# A nanobody against a GrpB family protein: reading the interface one mutation at a time

The target was a GrpB family protein from Microbacterium, and the sequence used may be a single domain of it. The binder was a nanobody of 117 residues. Every structure and every binding effect described here was predicted in silico, and nothing was measured.

Target sequence: MASDERVTLVASEHEAWARKAAEMAVEILEHLPNAKIEHIGSTSVPGLPAKPVVDLAVGMVADEIMLAGRELARLGFDLEGKRADHAWLSYPDRSARLFVIHIFEFQGEEWNKRLRFRDILLTNEESREKYLAVEREAAALADGWGEYTRAKSSVVSEILANDSFDRTC

Starting nanobody: QVQLVESGGGLVQAGGSLRLSCAASGITDGDYSMAWYRQDPGKQRALVARILIDGTIKYDDSVKGRFTISRDNAKNTVHLQMNSLKPEDTAVYYCNAIIRFEFQAYWGQGTQVTVSS

The two are predicted to dock like this:
């Protein structure tokens, strides 16, 4: 089980990852037709080395988040966790993740954070390089599952806090 | 801008037939899936029939053998032939489309089907 804690980054395959994201989005929309979906995370950023796991944000009305998670679970997704404002699933399952599906309130706090972070990485090379450096360093720490998660959370927060473009006209 | 316009609803006696049509405009390029949903008062919309992007057709069990979905790709139109109608088929019917790479679904305004006993 410790083998799933090691992060291995690969060179960008962004076009292939975008195609996979679009195909999965169609599958989700056929069962959750009121959802809004975004390709998020490192695989959504062209040229960025990443863990080859496609992250999708699925935006729902807040009180439908749990129902949506159960519907995807009924279809064979692995419902890994849930909170009142967030459900997340892996496909095909958490032992061999090809996708992670995050269900949030559409235009809620977590939805907005994920999209804003992606948009910063799309447009800001310094932030992209800083994030990649942290990811590479964290991947070298084989025993650091909690340390890796904390390091990523810290750099994400720092990048979001330093972006003042949305606060100026 | 994608627009879906339904037609063909109305009042029919049990045992009768109706043909619903949905014309899609604003679809420029790309593969898409089209479907019919129904909505009963106070309930969520429920799938009736769908043609998947790869052409596979799916039906709700309650309409199999009575309803046939078909599409005319040249005109971007989907049809629902509704035969052997029952009073429980009474609902508002909505056209739905999913376009590859657009990451959301599109809906028509709905057409009323009423089946009298």
């Amino acid at each position: 089980m410790a083998s799933d804690e090691r992060v291995t980054l690969v060179a960008s395959e962004h076009e292939a990852w975008a195609r996979k994201a679009a195909e999965m989005a169609v599958e989700i929309l056929e069962h959750l037709p009121n959802a809004k979906i975004e390709h998020i995370g490192s695989t959504s950023v062209p040229g960025l080395p990443a863990k080859p796991v496609v992250d999708l944000a699925v935006g729902m009305v807040a009180d439908e988040i749990m129902l949506a998670g159960r519907e995807l679970a009924r279809l064979g997704f692995d419902l890994e966790g849930k909170r009142a404002d967030h459900a997340w699933l892996s496909y095909p399952d958490r032992s061999a993740r090809l996708f992670v599906i995050h269900i949030f309130e559409f235009q809620g706090e977590e939805w907005n954070k994920r999209l804003r972070f992606r948009d910063i990485l799309l447009t800001n090379e310094e932030s992209r390089e800083k994030y990649l450096a942290v990811e590479r360093e964290a991947a070298a720490l084989a025993d650091g599952w909690g340390e890796y998660t904390r390091a990523k959370s810290s750099v994400v927060s720092e990048i979001l806090a330093n972006d003042s473009f949305d606060r100026t006209c | 801008q994608v627009q879906l316009v339904e037609s063909g609803g109305g009042l029919v006696q049990a045992g009768g037939s109706l043909r619903l049509s949905c014309a899609a405009s604003g679809i420029t390029d790309g593969d898409y899936s089209m479907a019919w949903y129904r909505q009963d008062p106070g309930k969520q919309r429920a799938l009736v029939a769908r043609i998947l992007i790869d052409g596979t057709i799916k039906y709700d069990d309650s309409v199999k053998g009575r309803f046939t979905i078909s599409r005319d790709n040249a005109k971007n139109t989907v049809h629902l032939q509704m035969n052997s109608l029952k009073p429980e088929d009474t609902a508002v019917y909505y056209c739905n489309a999913i376009i590859r790479f657009e990451f959301q679904a599109y809906w028509g305004q709905g057409t009323q089907v009423t089946v009298s006993s």

Residues are numbered sequentially along each chain, so the nanobody numbers do not follow an antibody scheme.

## The site before any change

The target surface combined a helix (A18 to E30), a turn (P33, N34, A35) and a neighboring strand (K36, I37, H39). It was largely nonpolar, with alanines, V26, L29 and I37, but it also carried charge: acidic E23 and E30, and basic K36.

In the starting nanobody, CDR2 residues R50 and L52 lay against target E30, and I53 against V26. From CDR3, I98 covered V26, L29 and E30, R100 formed a salt bridge with E23, and F101 sat on A22. F103 nestled among A21, A22, A25 and I37, and its backbone hydrogen-bonded to the backbone of I37. Near the turn, Y37, A105 and W107 contacted P33, and W107 also hydrogen-bonded to N34.

Each trial altered the best design so far, called the parent.

## Trial 1: I98E, F103M, A105Y

This trial changed three CDR3 positions. In the parent, I98 rested on target V26, L29 and E30, F103 filled the patch around A21, A22, A25 and I37, and A105 touched P33.

Given I98E, F103M and A105Y together, the variant was expected to fall far short of the parent in binding the target, so the parent stayed. The model could not place the new side chains reliably. One likely contributor was E98, which would put a negative charge near target E30, but the three mutations were not separated.

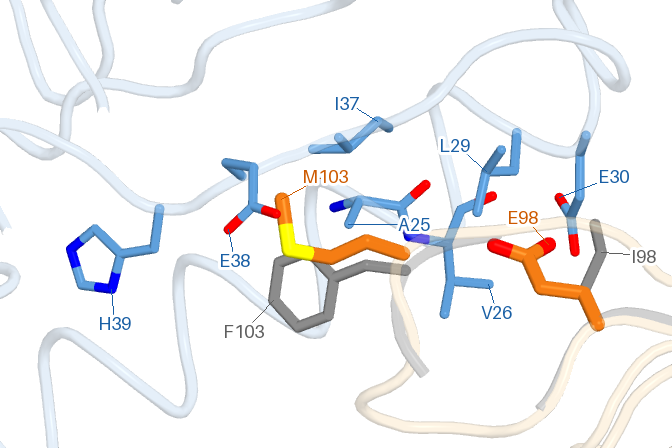
Close-up of F103M and I98E near target residues V26, L29, E30 and I37, with the old side chains in gray, the new ones in orange and the target's residues in blue. Each close-up shows one of several predicted models, with close polar atoms joined by dashes; the description keeps to bonds found in a majority of the models.

## Trial 2: N96A, I98L, F103P

Again the changes were all in CDR3. N96 made only slight contact with target P33, while I98 and F103 held the same nonpolar patches as before.

For binding to the target, N96A, I98L and F103P together were predicted to be roughly neutral, and the parent was kept. The similar result came from a different pose. L98 now lay against target G76, Y91 and P92, P103 met E23 and M24, and A96 had no lasting contact. The trial therefore says little about how these side chains would suit the original site.

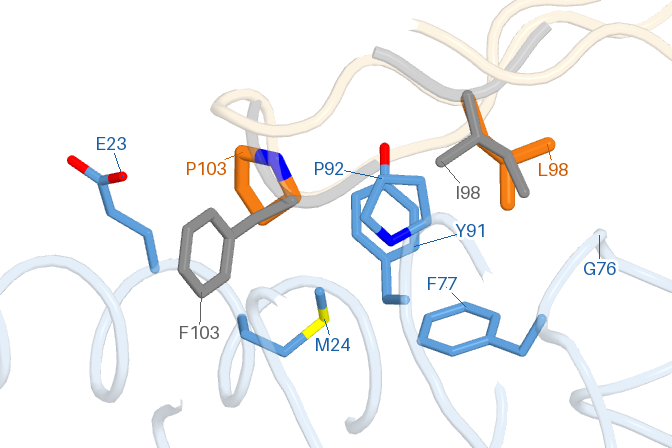
Close-up of F103P and I98L near target residues E23, M24, G76, Y91 and P92.

## Trial 3: S33V, R50V, F103V

Valine was placed at three positions. S33, in CDR1, grazed target E30; R50, in CDR2, lay against the same glutamate; F103 occupied the patch beside I37.

The triple variant's affinity for the target was estimated to be far lower than that of the parent, which remained in place. No dependable pose emerged. Valine at 103 is much smaller than phenylalanine and has no ring, so it may have left that patch poorly filled, although the other two changes could have contributed.

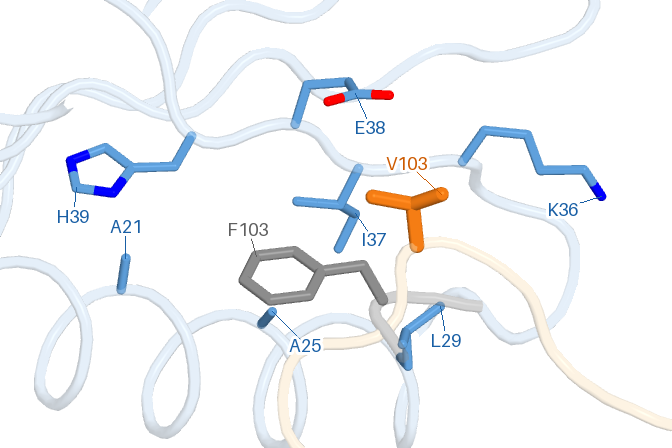
Close-up of F103V near target residues A21, A25, L29 and I37.

## Trial 4: Q104E

This was a single mutation in CDR3. Q104 lightly touched target L29, A35 and K36.

Next to the parent, the Q104E variant was predicted to bind the target much worse, and Q104 was retained. The model lost confidence in the pose. The contacts do not explain this: a glutamate near the basic K36 would ordinarily look reasonable.

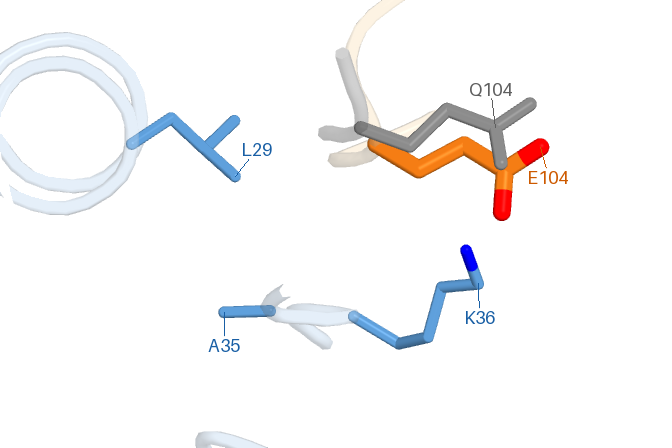
Close-up of Q104E near target residues L29, A35 and K36.

## Trial 5: S33I, R50H

Both mutated residues faced target E30, S33 with a slight touch and R50 with firmer contact.

S33I with R50H against the target: no clear effect predicted, and the parent was left unchanged. The nanobody had shifted to another pose, in which I33 sat against target W145 and G146 and H50 hydrogen-bonded to R150. Since neither side chain was modelled against E30, the trial does not show whether isoleucine or histidine would work there.

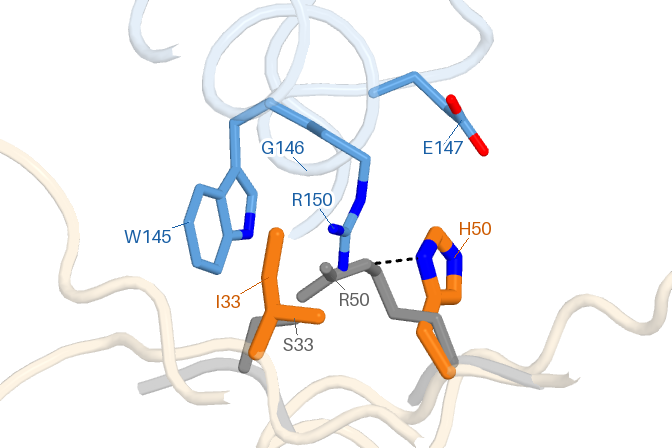
Close-up of S33I and R50H near target residues W145, G146, E147 and R150.

## Trial 6: M34A, L52K, Q104E

These mutations fell in CDR1, CDR2 and CDR3 respectively. M34 had no lasting contact with the target, L52 lay against E30, and Q104 brushed L29, A35 and K36.

Given M34A, L52K and Q104E, the variant was expected to surpass the parent by a large margin in binding the target. It became the new parent, carrying A34, K52 and E104. K52 stayed against target E30 and added a salt bridge to it, E104 formed a salt bridge with K36, and the unchanged S33 gained a hydrogen bond to E30. A34 still made no lasting contact.

Pairing opposite charges at both sites probably helped. Q104E had failed alone, however, so its value seems to depend on its companions, and the gain cannot be assigned to any one mutation.

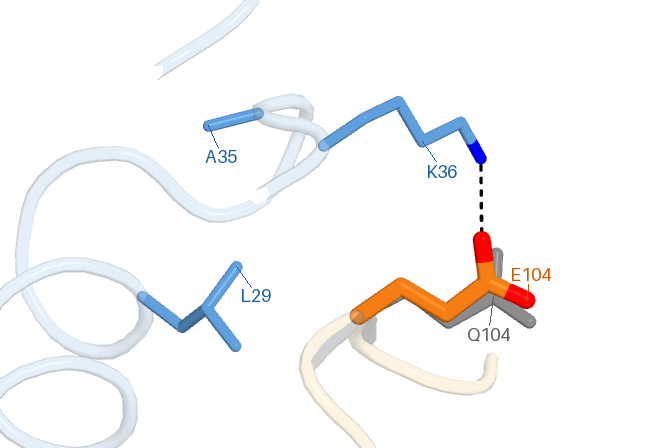
Close-up of Q104E near target residues L29, A35 and K36.

## Trial 7: I53F, N96F

Phenylalanine was introduced in CDR2 and CDR3. I53 contacted target V26, and N96 made faint contact with P33.

For binding to the target, I53F and N96F together were predicted to be strongly detrimental, so the parent held. Neither new side chain could be placed with confidence. Phenylalanine is bulkier than either residue it replaced, and poor accommodation of that size is a plausible reason, though the pair was never split.

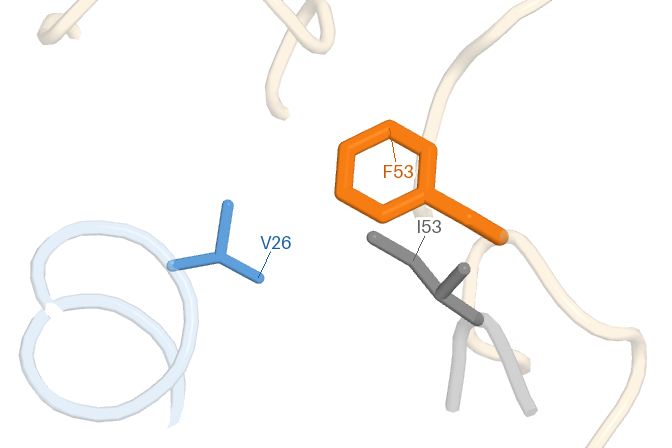
Close-up of I53F near target residue V26.

## Trial 8: I98M

This mutation tested I98 alone. The isoleucine lay across target V26, L29 and E30.

The I98M variant's affinity for the target was estimated to be far lower than that of the parent, and I98 was kept. No trustworthy pose was found. Methionine is also nonpolar, so hydrophobicity alone does not seem to be enough here; its longer, more flexible side chain may have suited the site less well.

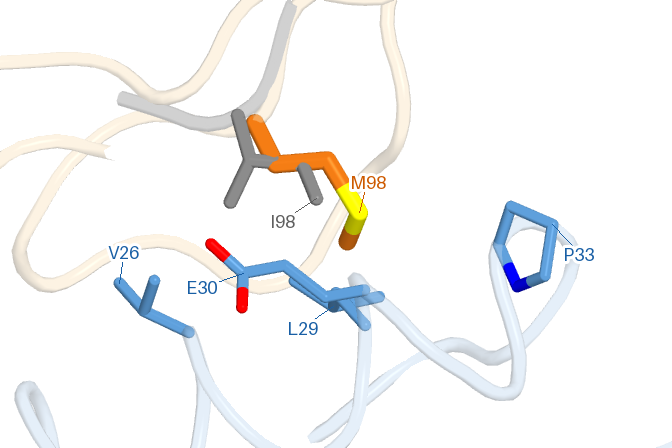
Close-up of I98M near target residues V26, L29, E30 and P33.

## Trial 9: F103L

Here F103 was changed alone. It sat among target A21, A22, A25 and I37, with a backbone-to-backbone hydrogen bond to I37.

Next to the parent, the F103L variant was predicted to bind the target much worse, and F103 stayed. L103 still touched A22 and I37, and it reached E38, but contact with A21 and A25 was gone, as was the backbone hydrogen bond. Leucine is nonpolar but lacks an aromatic ring, which suggests that the ring mattered in this patch.

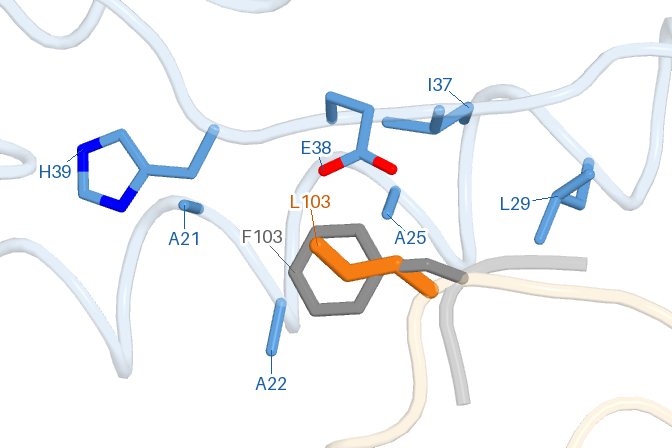
Close-up of F103L near target residues A21, A22, A25, I37 and E38.

## Trial 10: E104W

E104, part of the parent since trial 6, formed a salt bridge with target K36.

E104W against the target: predicted to be unfavorable, and E104 was retained. W104 made only slight contact with L29, A35 and K36. Tryptophan carries no charge to pair with the lysine, and losing the salt bridge is the likely reason for the decline.

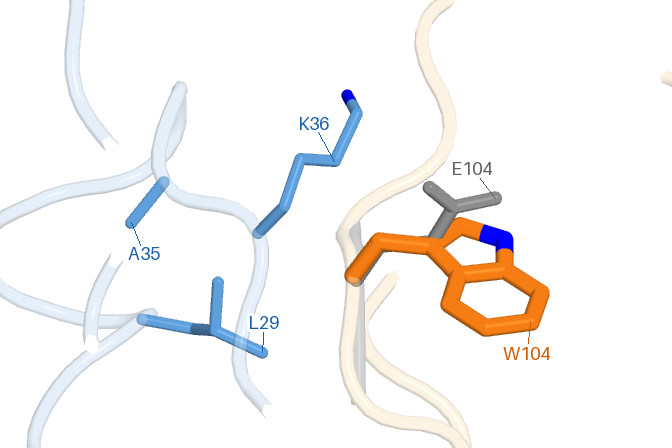
Close-up of E104W near target residues L29, A35 and K36.

## Trial 11: S33T, I98V

Both mutations were conservative. S33 now hydrogen-bonded to target E30 and lay against it, while I98 covered V26, L29 and E30.

Given S33T and I98V, the variant was expected to fall far short of the parent in binding the target, and neither mutation was carried forward. The pose was again unreliable. Valine is slightly smaller than isoleucine and may have covered the nonpolar surface less fully, but threonine could equally have been at fault.

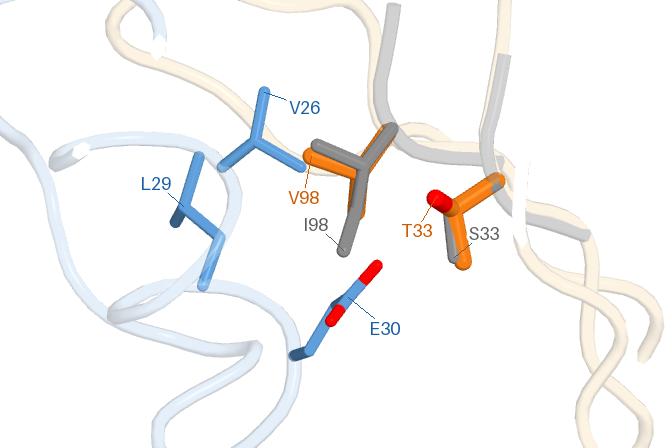
Close-up of I98V and S33T near target residues V26, L29 and E30.

## Trial 12: R100S, F103L

In the current parent, R100 made only light contact with target E23 and V26; its earlier salt bridge was no longer seen. F103 still filled the patch beside I37.

For binding to the target, R100S and F103L together were predicted to be strongly detrimental, and the parent was unchanged. The model gave no firm placement for either residue. F103L had already scored poorly alone, so losing the aromatic ring probably contributed, while the effect of R100S remains unknown.

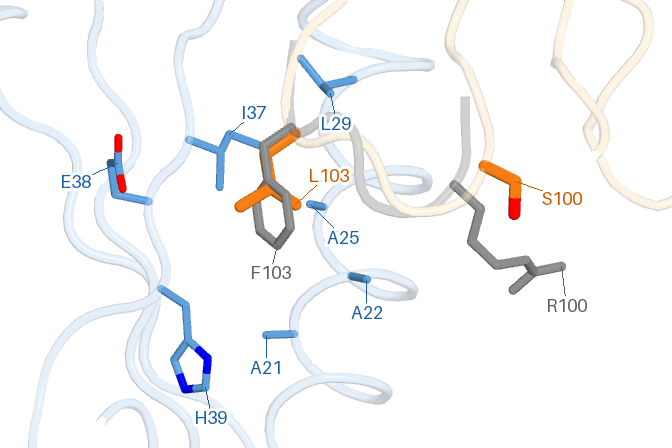
Close-up of F103L and R100S near target residues A21, A22, A25 and I37.

## Trial 13: S33R, I98V, R100D

S33 was bonded to target E30, I98 covered V26, L29 and E30, and R100 lightly touched E23 and V26.

The triple variant's affinity for the target was estimated to be far lower than that of the parent, which was retained. No pose could be trusted. D100 would bring a negative charge close to acidic E23, a plausible source of repulsion, but the trial does not isolate it.

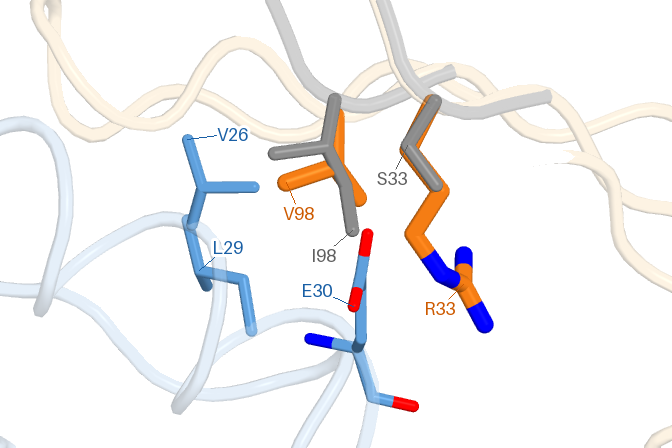
Close-up of I98V and S33R near target residues V26, L29 and E30.

## Trial 14: R50Y, I53L, A105Y

Two CDR2 residues and one CDR3 residue changed. R50 lay against target E30, I53 against V26, and A105 grazed L29 and P33.

Next to the parent, this variant was predicted to bind the target much worse, and none of its mutations was kept. Its pose was uncertain throughout. Tyrosine is far larger than alanine and may not have fitted at position 105, but the three changes cannot be told apart.

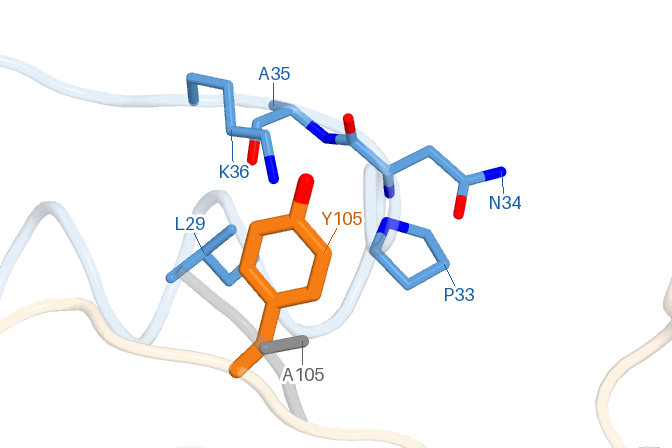
Close-up of A105Y near target residues L29, P33, N34, A35 and K36.

## Trial 15: K58I, F103Y

K58, in CDR2, had no lasting contact with the target. F103 sat among A21, A22, A25 and I37, with its backbone bonded to that of I37.

K58I with F103Y against the target: predicted to be favorable, and both mutations entered the new parent. Y103 preserved all the contacts of F103, including the backbone bond to I37, and its side chain added a hydrogen bond to the backbone of A22. Tyrosine keeps the aromatic ring and adds a polar hydroxyl, which probably helped. I58 still made no lasting contact, but its share of the gain was not tested.

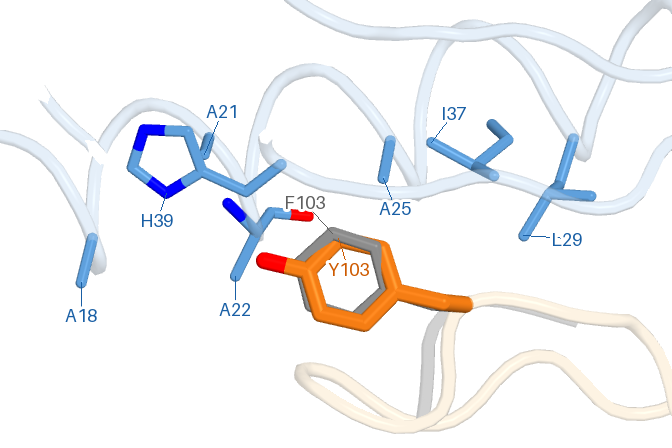
Close-up of F103Y near target residues A21, A22, A25 and I37.

## Trial 16: R100L

R100 lightly touched target A22, E23 and V26.

Given R100L, the variant was expected to surpass the parent in binding the target, and L100 was adopted. The leucine settled more firmly against A22 and E23. Its nonpolar side chain probably suited the alanine-rich helix better than an arginine that was making little use of its charge.

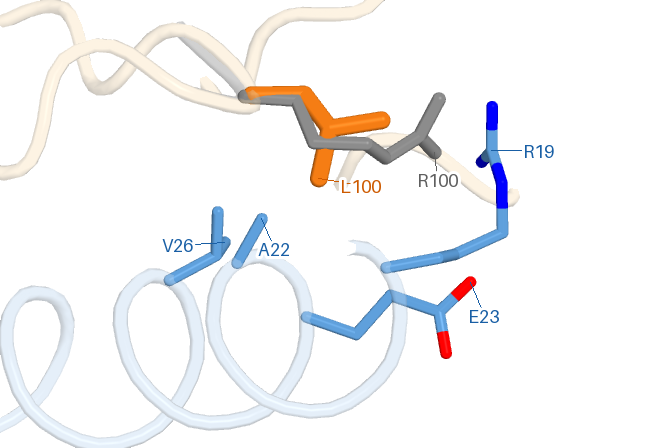
Close-up of R100L near target residues R19, A22, E23 and V26.

## The best design

The overall best was the design from trial 16. It differed from the start by M34A, L52K, K58I, R100L, F103Y and Q104E, and was predicted to bind far better than the starting nanobody, with a confidently modelled interface.

Final nanobody: QVQLVESGGGLVQAGGSLRLSCAASGITDGDYSAAWYRQDPGKQRALVARIKIDGTIIYDDSVKGRFTISRDNAKNTVHLQMNSLKPEDTAVYYCNAIILFEYEAYWGQGTQVTVSS

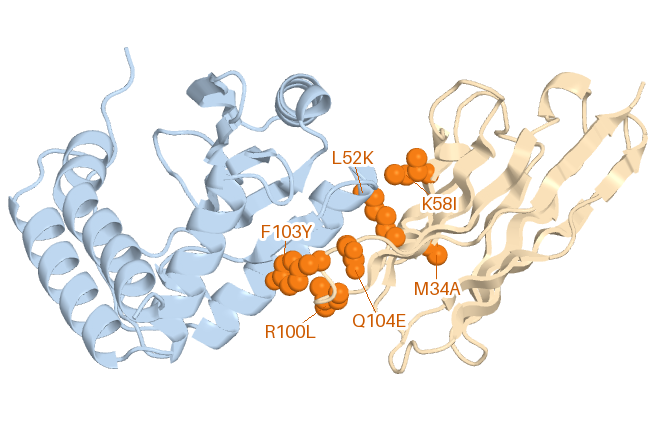
The whole final complex, with the target in pale blue, the binder in pale orange and the side chains that differ from the start shown as orange spheres.

## What this target wants from a binder

The predictions favor a nonpolar CDR3 core with charged contacts around it. Position 103 carries much of the interface and needs an aromatic ring against target A21, A22, A25 and I37. Leucine failed there alone, and tyrosine did well alongside K58I. Position 98 favors isoleucine over V26, L29 and E30: methionine failed alone, and valine and glutamate failed in combinations. Leucine's neutral result there came from a different pose. At position 100, leucine against A22 and E23 is preferred to arginine.

The charged target residues call for opposite partners. Lysine at 52 suits E30, and glutamate at 104 suits K36, though Q104E failed in the original background and helped only in company. Once it was in place, replacing it with tryptophan cost binding.

Other positions call for more caution. S33 and R50 both meet E30 in the final model, and I53 meets V26. No substitution at these three improved the prediction, but each was tried only in combination. Tyrosine at 105 appeared in two failed groups, so bulk there is best avoided for now. Y37, F101 and W107 also contact the target but were never varied, so their importance remains an inference from the modelled contacts.